Scientist: The target is an N-acetyltransferase domain-containing protein from Flavobacterium, and the binder is a nanobody. Both are numbered sequentially along the chains shown. The target's sequence is: MNVTPTIERVTIKDAAEISDLILNNASFYLRSHYSDAQWRVFKRYYSIETIQQKILKQQMFCAKLGNTIVGTIAIDHDYVVGFYTHVDYANKGIGSKLLRYIEKEAQEMGHSEIYLASSPVGVDFYLKFGWQIVEELAIEYLGVPFVETVMKKRLQSMD

Scientist: The starting nanobody is: QVQLQESGGGLVQPGGSLRLSCAASGSLFSIARLGWYRQAPGKQREQVATITPSRITDYADSVKGRFTISRDNAKNTVYLQMNSLKPEDTAVYYCNAIFYGASSGEIDSWGQGTQVTVSS

Scientist: How does it sit?

Colleague: Everything here, the poses and the effects on binding alike, is computed from structure; none of it is measured. In the predicted pose, CDR3 does most of the work. The binder's F99 rests against the target's A117, I139 and V150, and its Y100 hydrogen-bonds to the target's D76 beside Y79 and V81. S103 and S104 lie near the target's F146, and I107 meets I139 and Y141. From CDR1, I31 makes a backbone hydrogen bond to the target's Y79 and touches V150. From CDR2, P53 covers Y115.

Scientist: Start with that I31. What's I31F likely to do to binding?

Colleague: Likely enhance it, so F31 enters the working design. The backbone hydrogen bond to the target's Y79 stays, and the side chain now reaches V134, E135 and L137 as well as V150. The probable reason is broader nonpolar contact with a largely greasy patch.

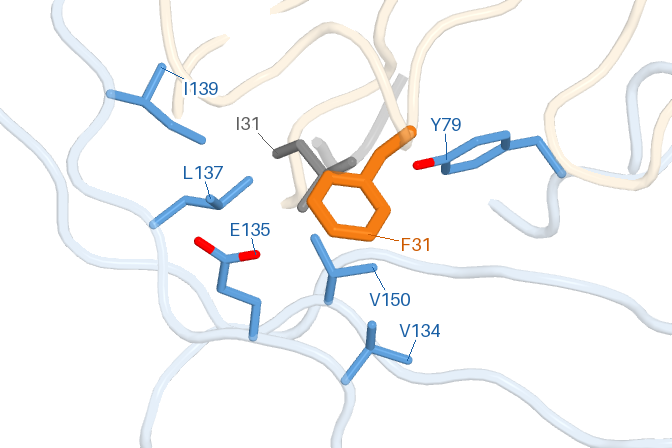
I31F in close-up, with the old side chain in gray, the new one in orange and the target's Y79, V134, E135, L137, I139 and V150 in blue. Here and below, any dashes link polar atoms that lie close in one sampled model; some don't hold up in repeat predictions, and the text doesn't count them.

Scientist: Next, S103M. S103 hydrogen-bonds to the target's Y34, lies against Y34, F42 and F146, and makes a backbone hydrogen bond to E148. Does S103M undermine what the working design already does well against the target?

Colleague: Yes, the prediction is that it undermines it, so S103 stays. M103 finds plenty to touch, namely the target's F42, Y45, Y46, Y141 and F146, but its backbone hydrogen bond moves from E148 to Y46. The binder's F99 also loses L137 and V150. Perhaps the larger side chain gains its contacts at the neighbors' expense.

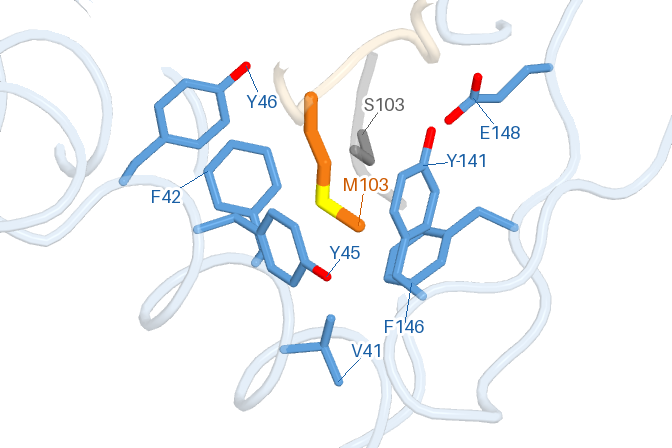
S103M in close-up, with the target's V41, F42, Y45, Y46, Y141, F146 and E148.

Scientist: One residue along, S104 touches the target's I139 and F146 and has a backbone hydrogen bond to E148. Up, down, or flat: binding after S104K?

Colleague: Down, and by a large margin in the predictions; S104 is kept. K104 does form a salt bridge with the target's E148 and lies along F42, Y45, Y46, Y141 and F146. But the whole pose shifts, R33 loses its salt bridge with the target's D76, and F99 again loses L137 and V150. A long, charged side chain probably suits this mostly aromatic surroundings poorly, even with an acid in reach.

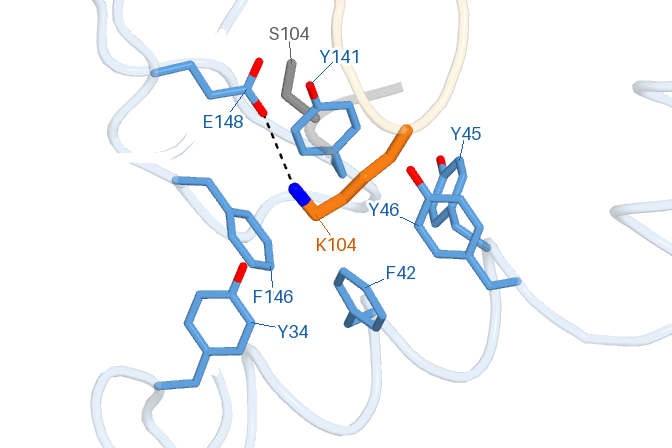
S104K in close-up, with the old binder laid onto the new pose and the target's Y34, F42, Y45, Y46, Y141, F146 and E148.

Scientist: Then G105S. G105 has only slight contact with the target's Y45. Does G105S reduce binding to the target?

Colleague: Yes, the computed effect is a reduction, and G105 remains. S105 now sits against the target's Y45, yet F99 loses L137, G101 loses its backbone hydrogen bond to Y45, and S103 moves off Y34. It may be that any side chain here disturbs the loop, though the contacts don't settle it.

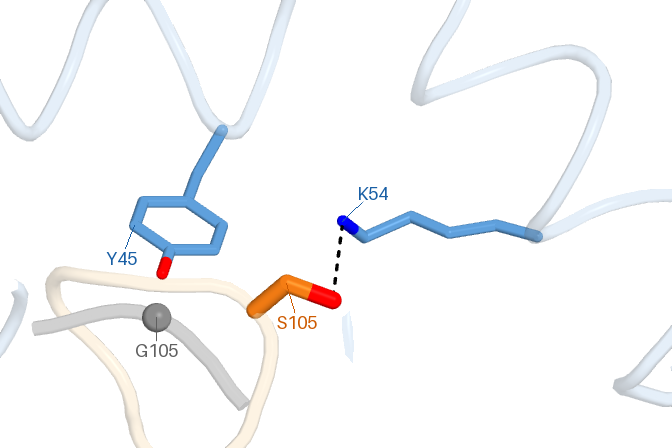
G105S in close-up, with the target's Y45 and K54.

Scientist: Now a pair, R33Y with F99L. R33 has a salt bridge with the target's D76 and a hydrogen bond to H77; F99 touches Y79, L137, I139 and V150. What are the two mutations likely to do to binding?

Colleague: Likely diminish it, and severely, so neither is carried forward. The predicted complex no longer settles into a trustworthy arrangement, which leaves no new contacts to read. The variant gives up a positive charge facing an acid and an aromatic ring in a greasy pocket; either loss could matter, and the pair can't say which does.

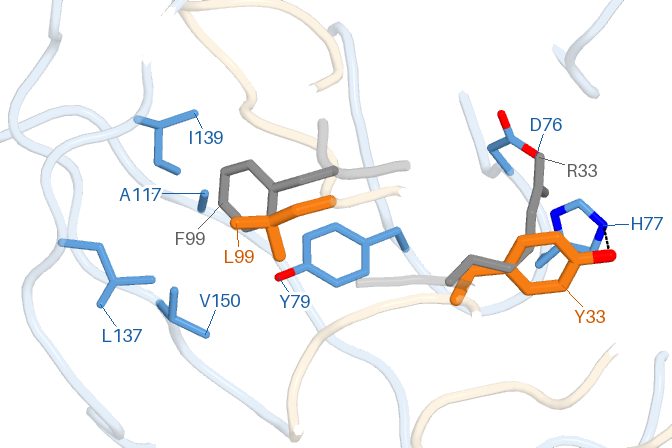
F99L and R33Y in close-up, with the target's D76, H77, Y79, A117, L137, I139 and V150.

Scientist: Another pair: F31Y with F99M. F31 holds the target's Y79 through its backbone and covers V134, E135, L137 and V150, while F99 has the contacts you just heard. Does this pair undermine what the working design already does well against the target?

Colleague: Yes, badly, according to the predictions, and both phenylalanines stay. Y31 keeps every contact F31 had and adds a hydrogen bond to the target's E135. M99, by contrast, has only faint contact with Y79, I139 and V150. That points suspicion at F99M, perhaps for want of an aromatic ring, but the mutations were not separated.

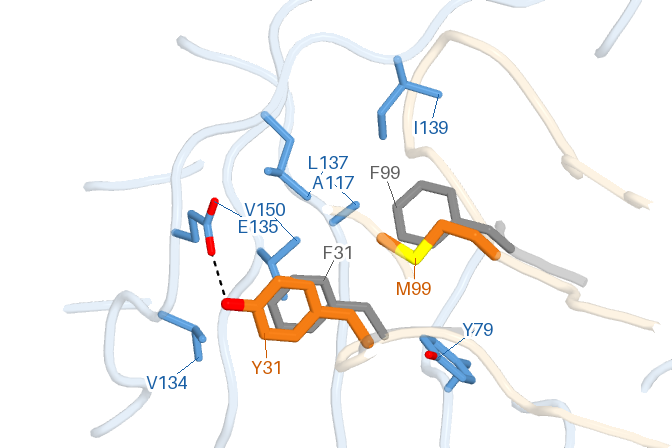
F31Y and F99M in close-up, with the target's Y79, A117, V134, E135, L137, I139 and V150.

Scientist: What about R33Q with G101L? R33 pairs with the target's D76 and H77, and G101 makes a backbone hydrogen bond to Y45. Up, down, or flat: binding after both?

Colleague: Down, again by a large predicted margin, so the working design is unchanged. Q33 keeps the hydrogen bond to the target's H77 but, being neutral, cannot keep the salt bridge with D76. L101 rests against I139 and E148, and its backbone bond to Y45 is gone. F99 loses L137 and I139. Lost charge and added bulk are both plausible causes, and they came together.

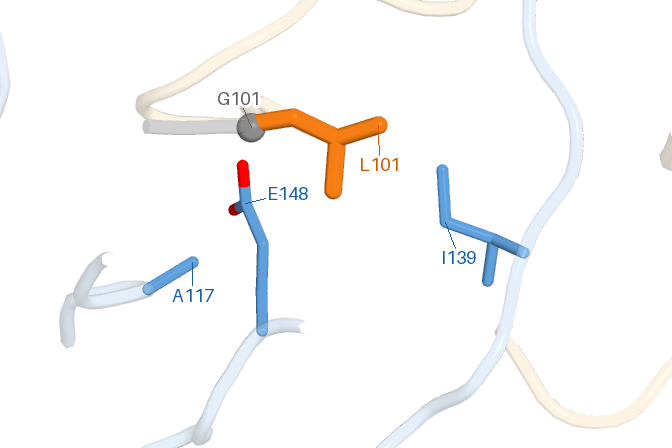
G101L in close-up, with the target's A117, I139 and E148.

Scientist: Back to S104, still beside the target's I139 and F146 with its backbone bonded to E148. Does S104T reduce binding to the target?

Colleague: No, the predictions have it increasing, and T104 joins the working design. T104 sits against the target's Y141 and F146, and the binder's E106 gains a hydrogen bond to Q58. Some contacts go, including R33's salt bridge with D76 and the backbone bond to E148. A likely reason is that threonine adds a little nonpolar surface beside the aromatics without lysine's length or charge.

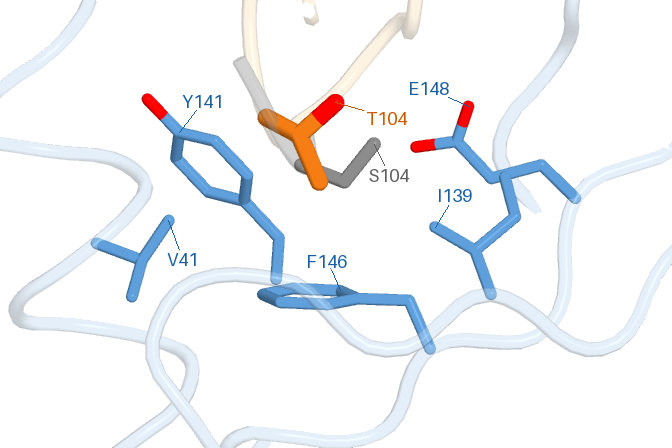
S104T in close-up, with the target's V41, I139, Y141, F146 and E148.

Scientist: And G101V alone? G101 now only grazes the target's Y45, A117 and E148. What's it likely to do to binding?

Colleague: Likely diminish it, by a lot, so G101 stays. V101 touches the target's A117 and I139, and R33's salt bridge with D76 even reappears. Against that, F99 loses V150, A102 loses S118, and F31 loses E135. Tallied up, the contacts don't explain so large a drop; my inference is that a bulky side chain fits poorly at this glycine.

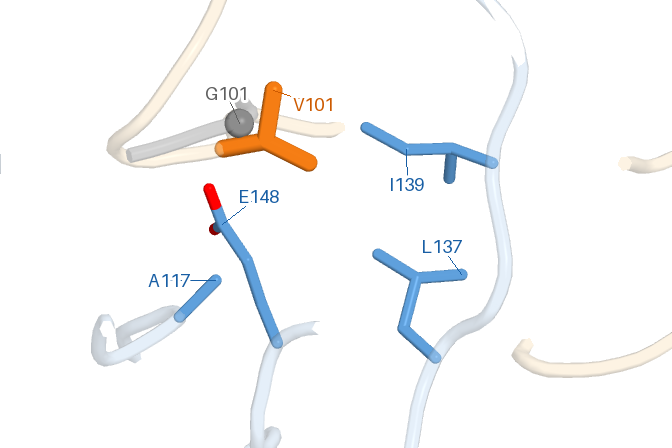
G101V in close-up, with the target's A117, L137, I139 and E148.

Scientist: Take P53V together with S103M. P53 covers the target's Y115; S103 has its hydrogen bond to Y34, its backbone bond to E148, and contact with F42 and F146. Does the pair undermine what the working design already does well against the target?

Colleague: No, it is predicted to build on it, and both mutations are carried forward. V53 still covers the target's Y115 and adds a backbone hydrogen bond to D78. M103 lies against Y34, S119 and F146, and this time its backbone bond to E148 survives. The earlier S103M variant lacked both T104 and V53, so what makes methionine acceptable now is open. Proline's backbone has no N-H to offer, and valine's does, which may help.

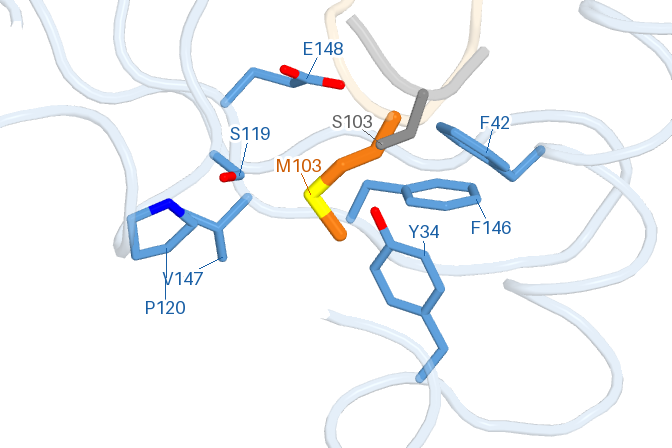
S103M in close-up, with the target's Y34, F42, S119, P120, F146, V147 and E148.

Scientist: In CDR2, T52 touches the target's H77 and D78 and hydrogen-bonds to D78. Up, down, or flat: binding after T52A?

Colleague: Flat, as modelled, and T52 is retained. A52 still touches the target's D78 but loses the hydrogen bond and H77, while S54 moves against D78. That neighbor may make up for part of the loss.

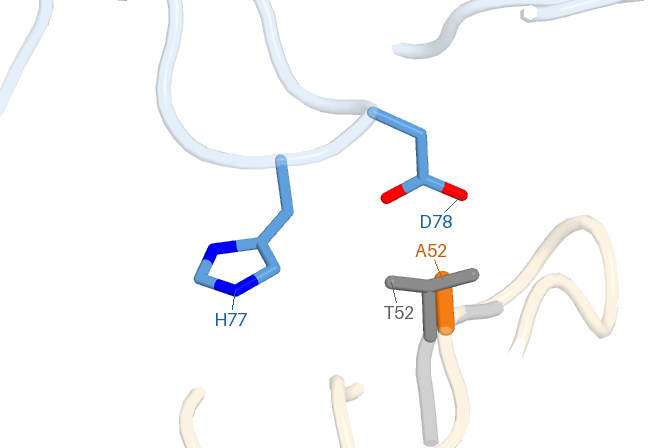
T52A in close-up, with the target's H77 and D78.

Scientist: L28 in CDR1 rests on the target's I139. Does L28M reduce binding to the target?

Colleague: No, binding is expected to hold, and L28 stays. M28 rests on the same I139, presumably because one flexible nonpolar side chain stands in well for another.

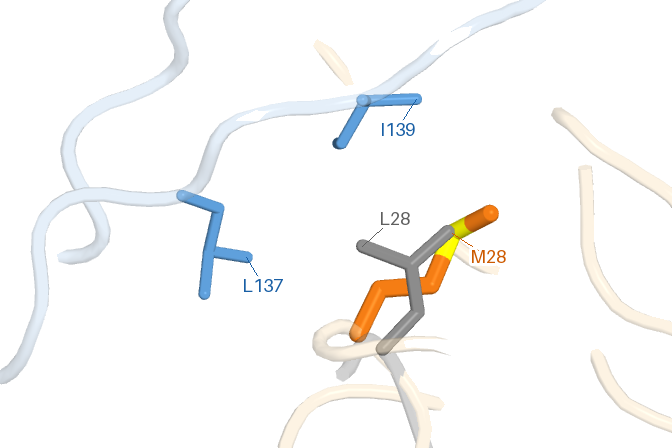
L28M in close-up, with the target's L137 and I139.

Scientist: Return to T52, with its hydrogen bond to the target's D78 and its contact with H77. What's T52V likely to do to binding?

Colleague: Likely nothing, by the predictions, so T52 stays. V52 keeps contact with both H77 and D78 and loses only the hydrogen bond. With the alanine result, this suggests that bond contributes little here.

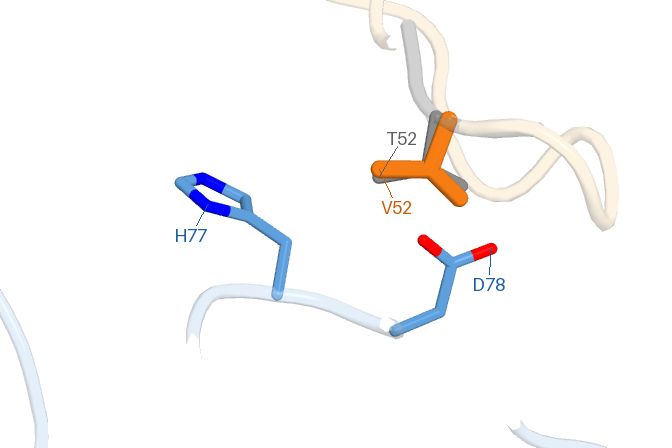
T52V in close-up, with the target's H77 and D78.

Scientist: F31 still covers the target's V134, E135, L137 and V150, with its backbone on Y79. Does F31L undermine what the working design already does well against the target?

Colleague: No, it is predicted to keep pace, though F31 is kept. L31 holds the backbone bond to the target's Y79 and still reaches E135, L137 and V150, giving up V134. Nonpolar reach seems to matter more here than an aromatic ring.

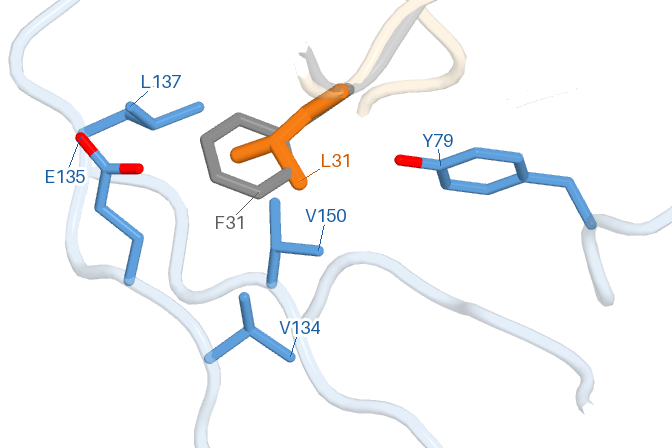
F31L in close-up, with the target's Y79, V134, E135, L137 and V150.

Scientist: I107 sits against the target's Y141. Up, down, or flat: binding after I107L?

Colleague: Flat in the predictions, and I107 stays. L107 meets the same Y141, and the two side chains are alike in size and polarity.

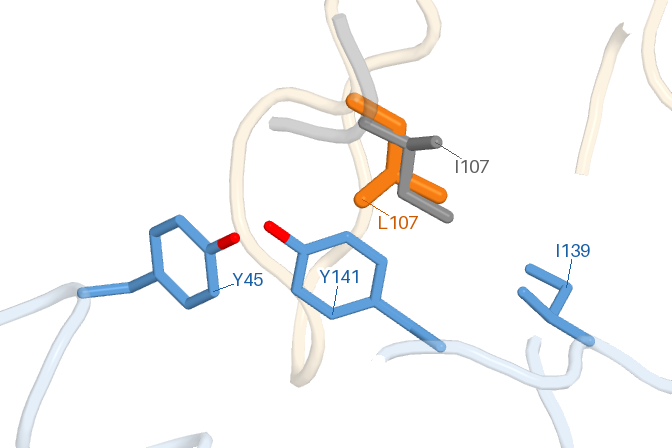
I107L in close-up, with the target's Y45, I139 and Y141.

Scientist: Consider G101E with G105M. G101 lightly meets the target's A117 and E148, and G105 lightly meets Y45. Does the pair reduce binding to the target?

Colleague: Yes, the predicted loss is large, and both glycines stay. E101 lies against the target's E148, acid beside acid. M105 gains F42, Y45 and F146, but M103 loses S119 and its backbone bond to E148. Repulsion between the acids is a likely contributor, though the pair hides each mutation's share.

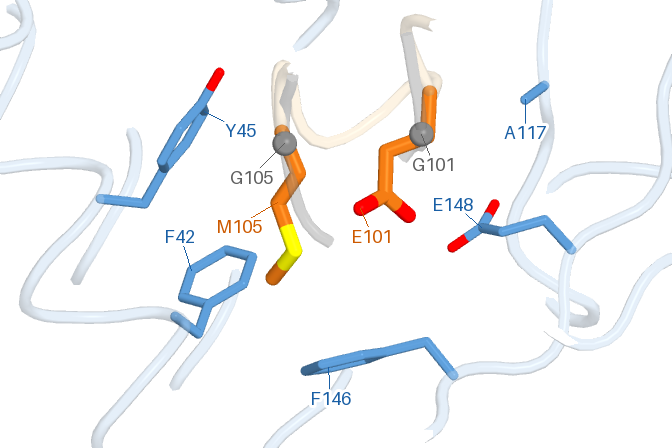
G101E and G105M in close-up, with the target's F42, Y45, A117, F146 and E148.

Scientist: So which design stands at the end?

Colleague: The one carrying I31F, P53V, S103M and S104T, predicted to bind far better than the starting nanobody. Its sequence is: QVQLQESGGGLVQPGGSLRLSCAASGSLFSFARLGWYRQAPGKQREQVATITVSRITDYADSVKGRFTISRDNAKNTVYLQMNSLKPEDTAVYYCNAIFYGAMTGEIDSWGQGTQVTVSS

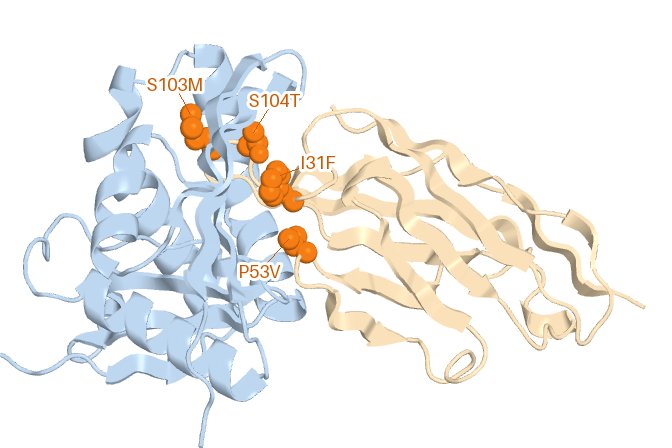
The whole final complex, with the target in pale blue, the binder in pale orange and the side chains that differ from the start as orange spheres.

Scientist: What does this target want from a binder, then?

Colleague: The predictions favor a broad nonpolar side chain at 31, phenylalanine or leucine over isoleucine, against the target's V150 and L137. They favor keeping F99 in the pocket formed by L137, I139 and V150; both replacements failed in the predictions, but only alongside other mutations. At 28 and 107, similar nonpolar residues interchange.

Scientist: And the polar side?

Colleague: R33 faces the target's D76 and H77, so a positive charge makes sense, though its salt bridge comes and goes between models and it was only changed in pairs. Y100 bonds to D76 throughout but was never tested. At 52, the hydrogen bond to D78 looks dispensable. At 104, small threonine is favored over serine, and lysine is strongly disfavored. V53 and M103 work as a pair on top of T104; methionine at 103 without them is predicted to hurt.

Scientist: What should be avoided?

Colleague: Side chains at G101 above all: valine alone is predicted to cost a lot, and leucine and glutamate fare no better in their pairs. Leave G105 bare too, since even serine is predicted to hurt. And keep added acids away from the target's E148.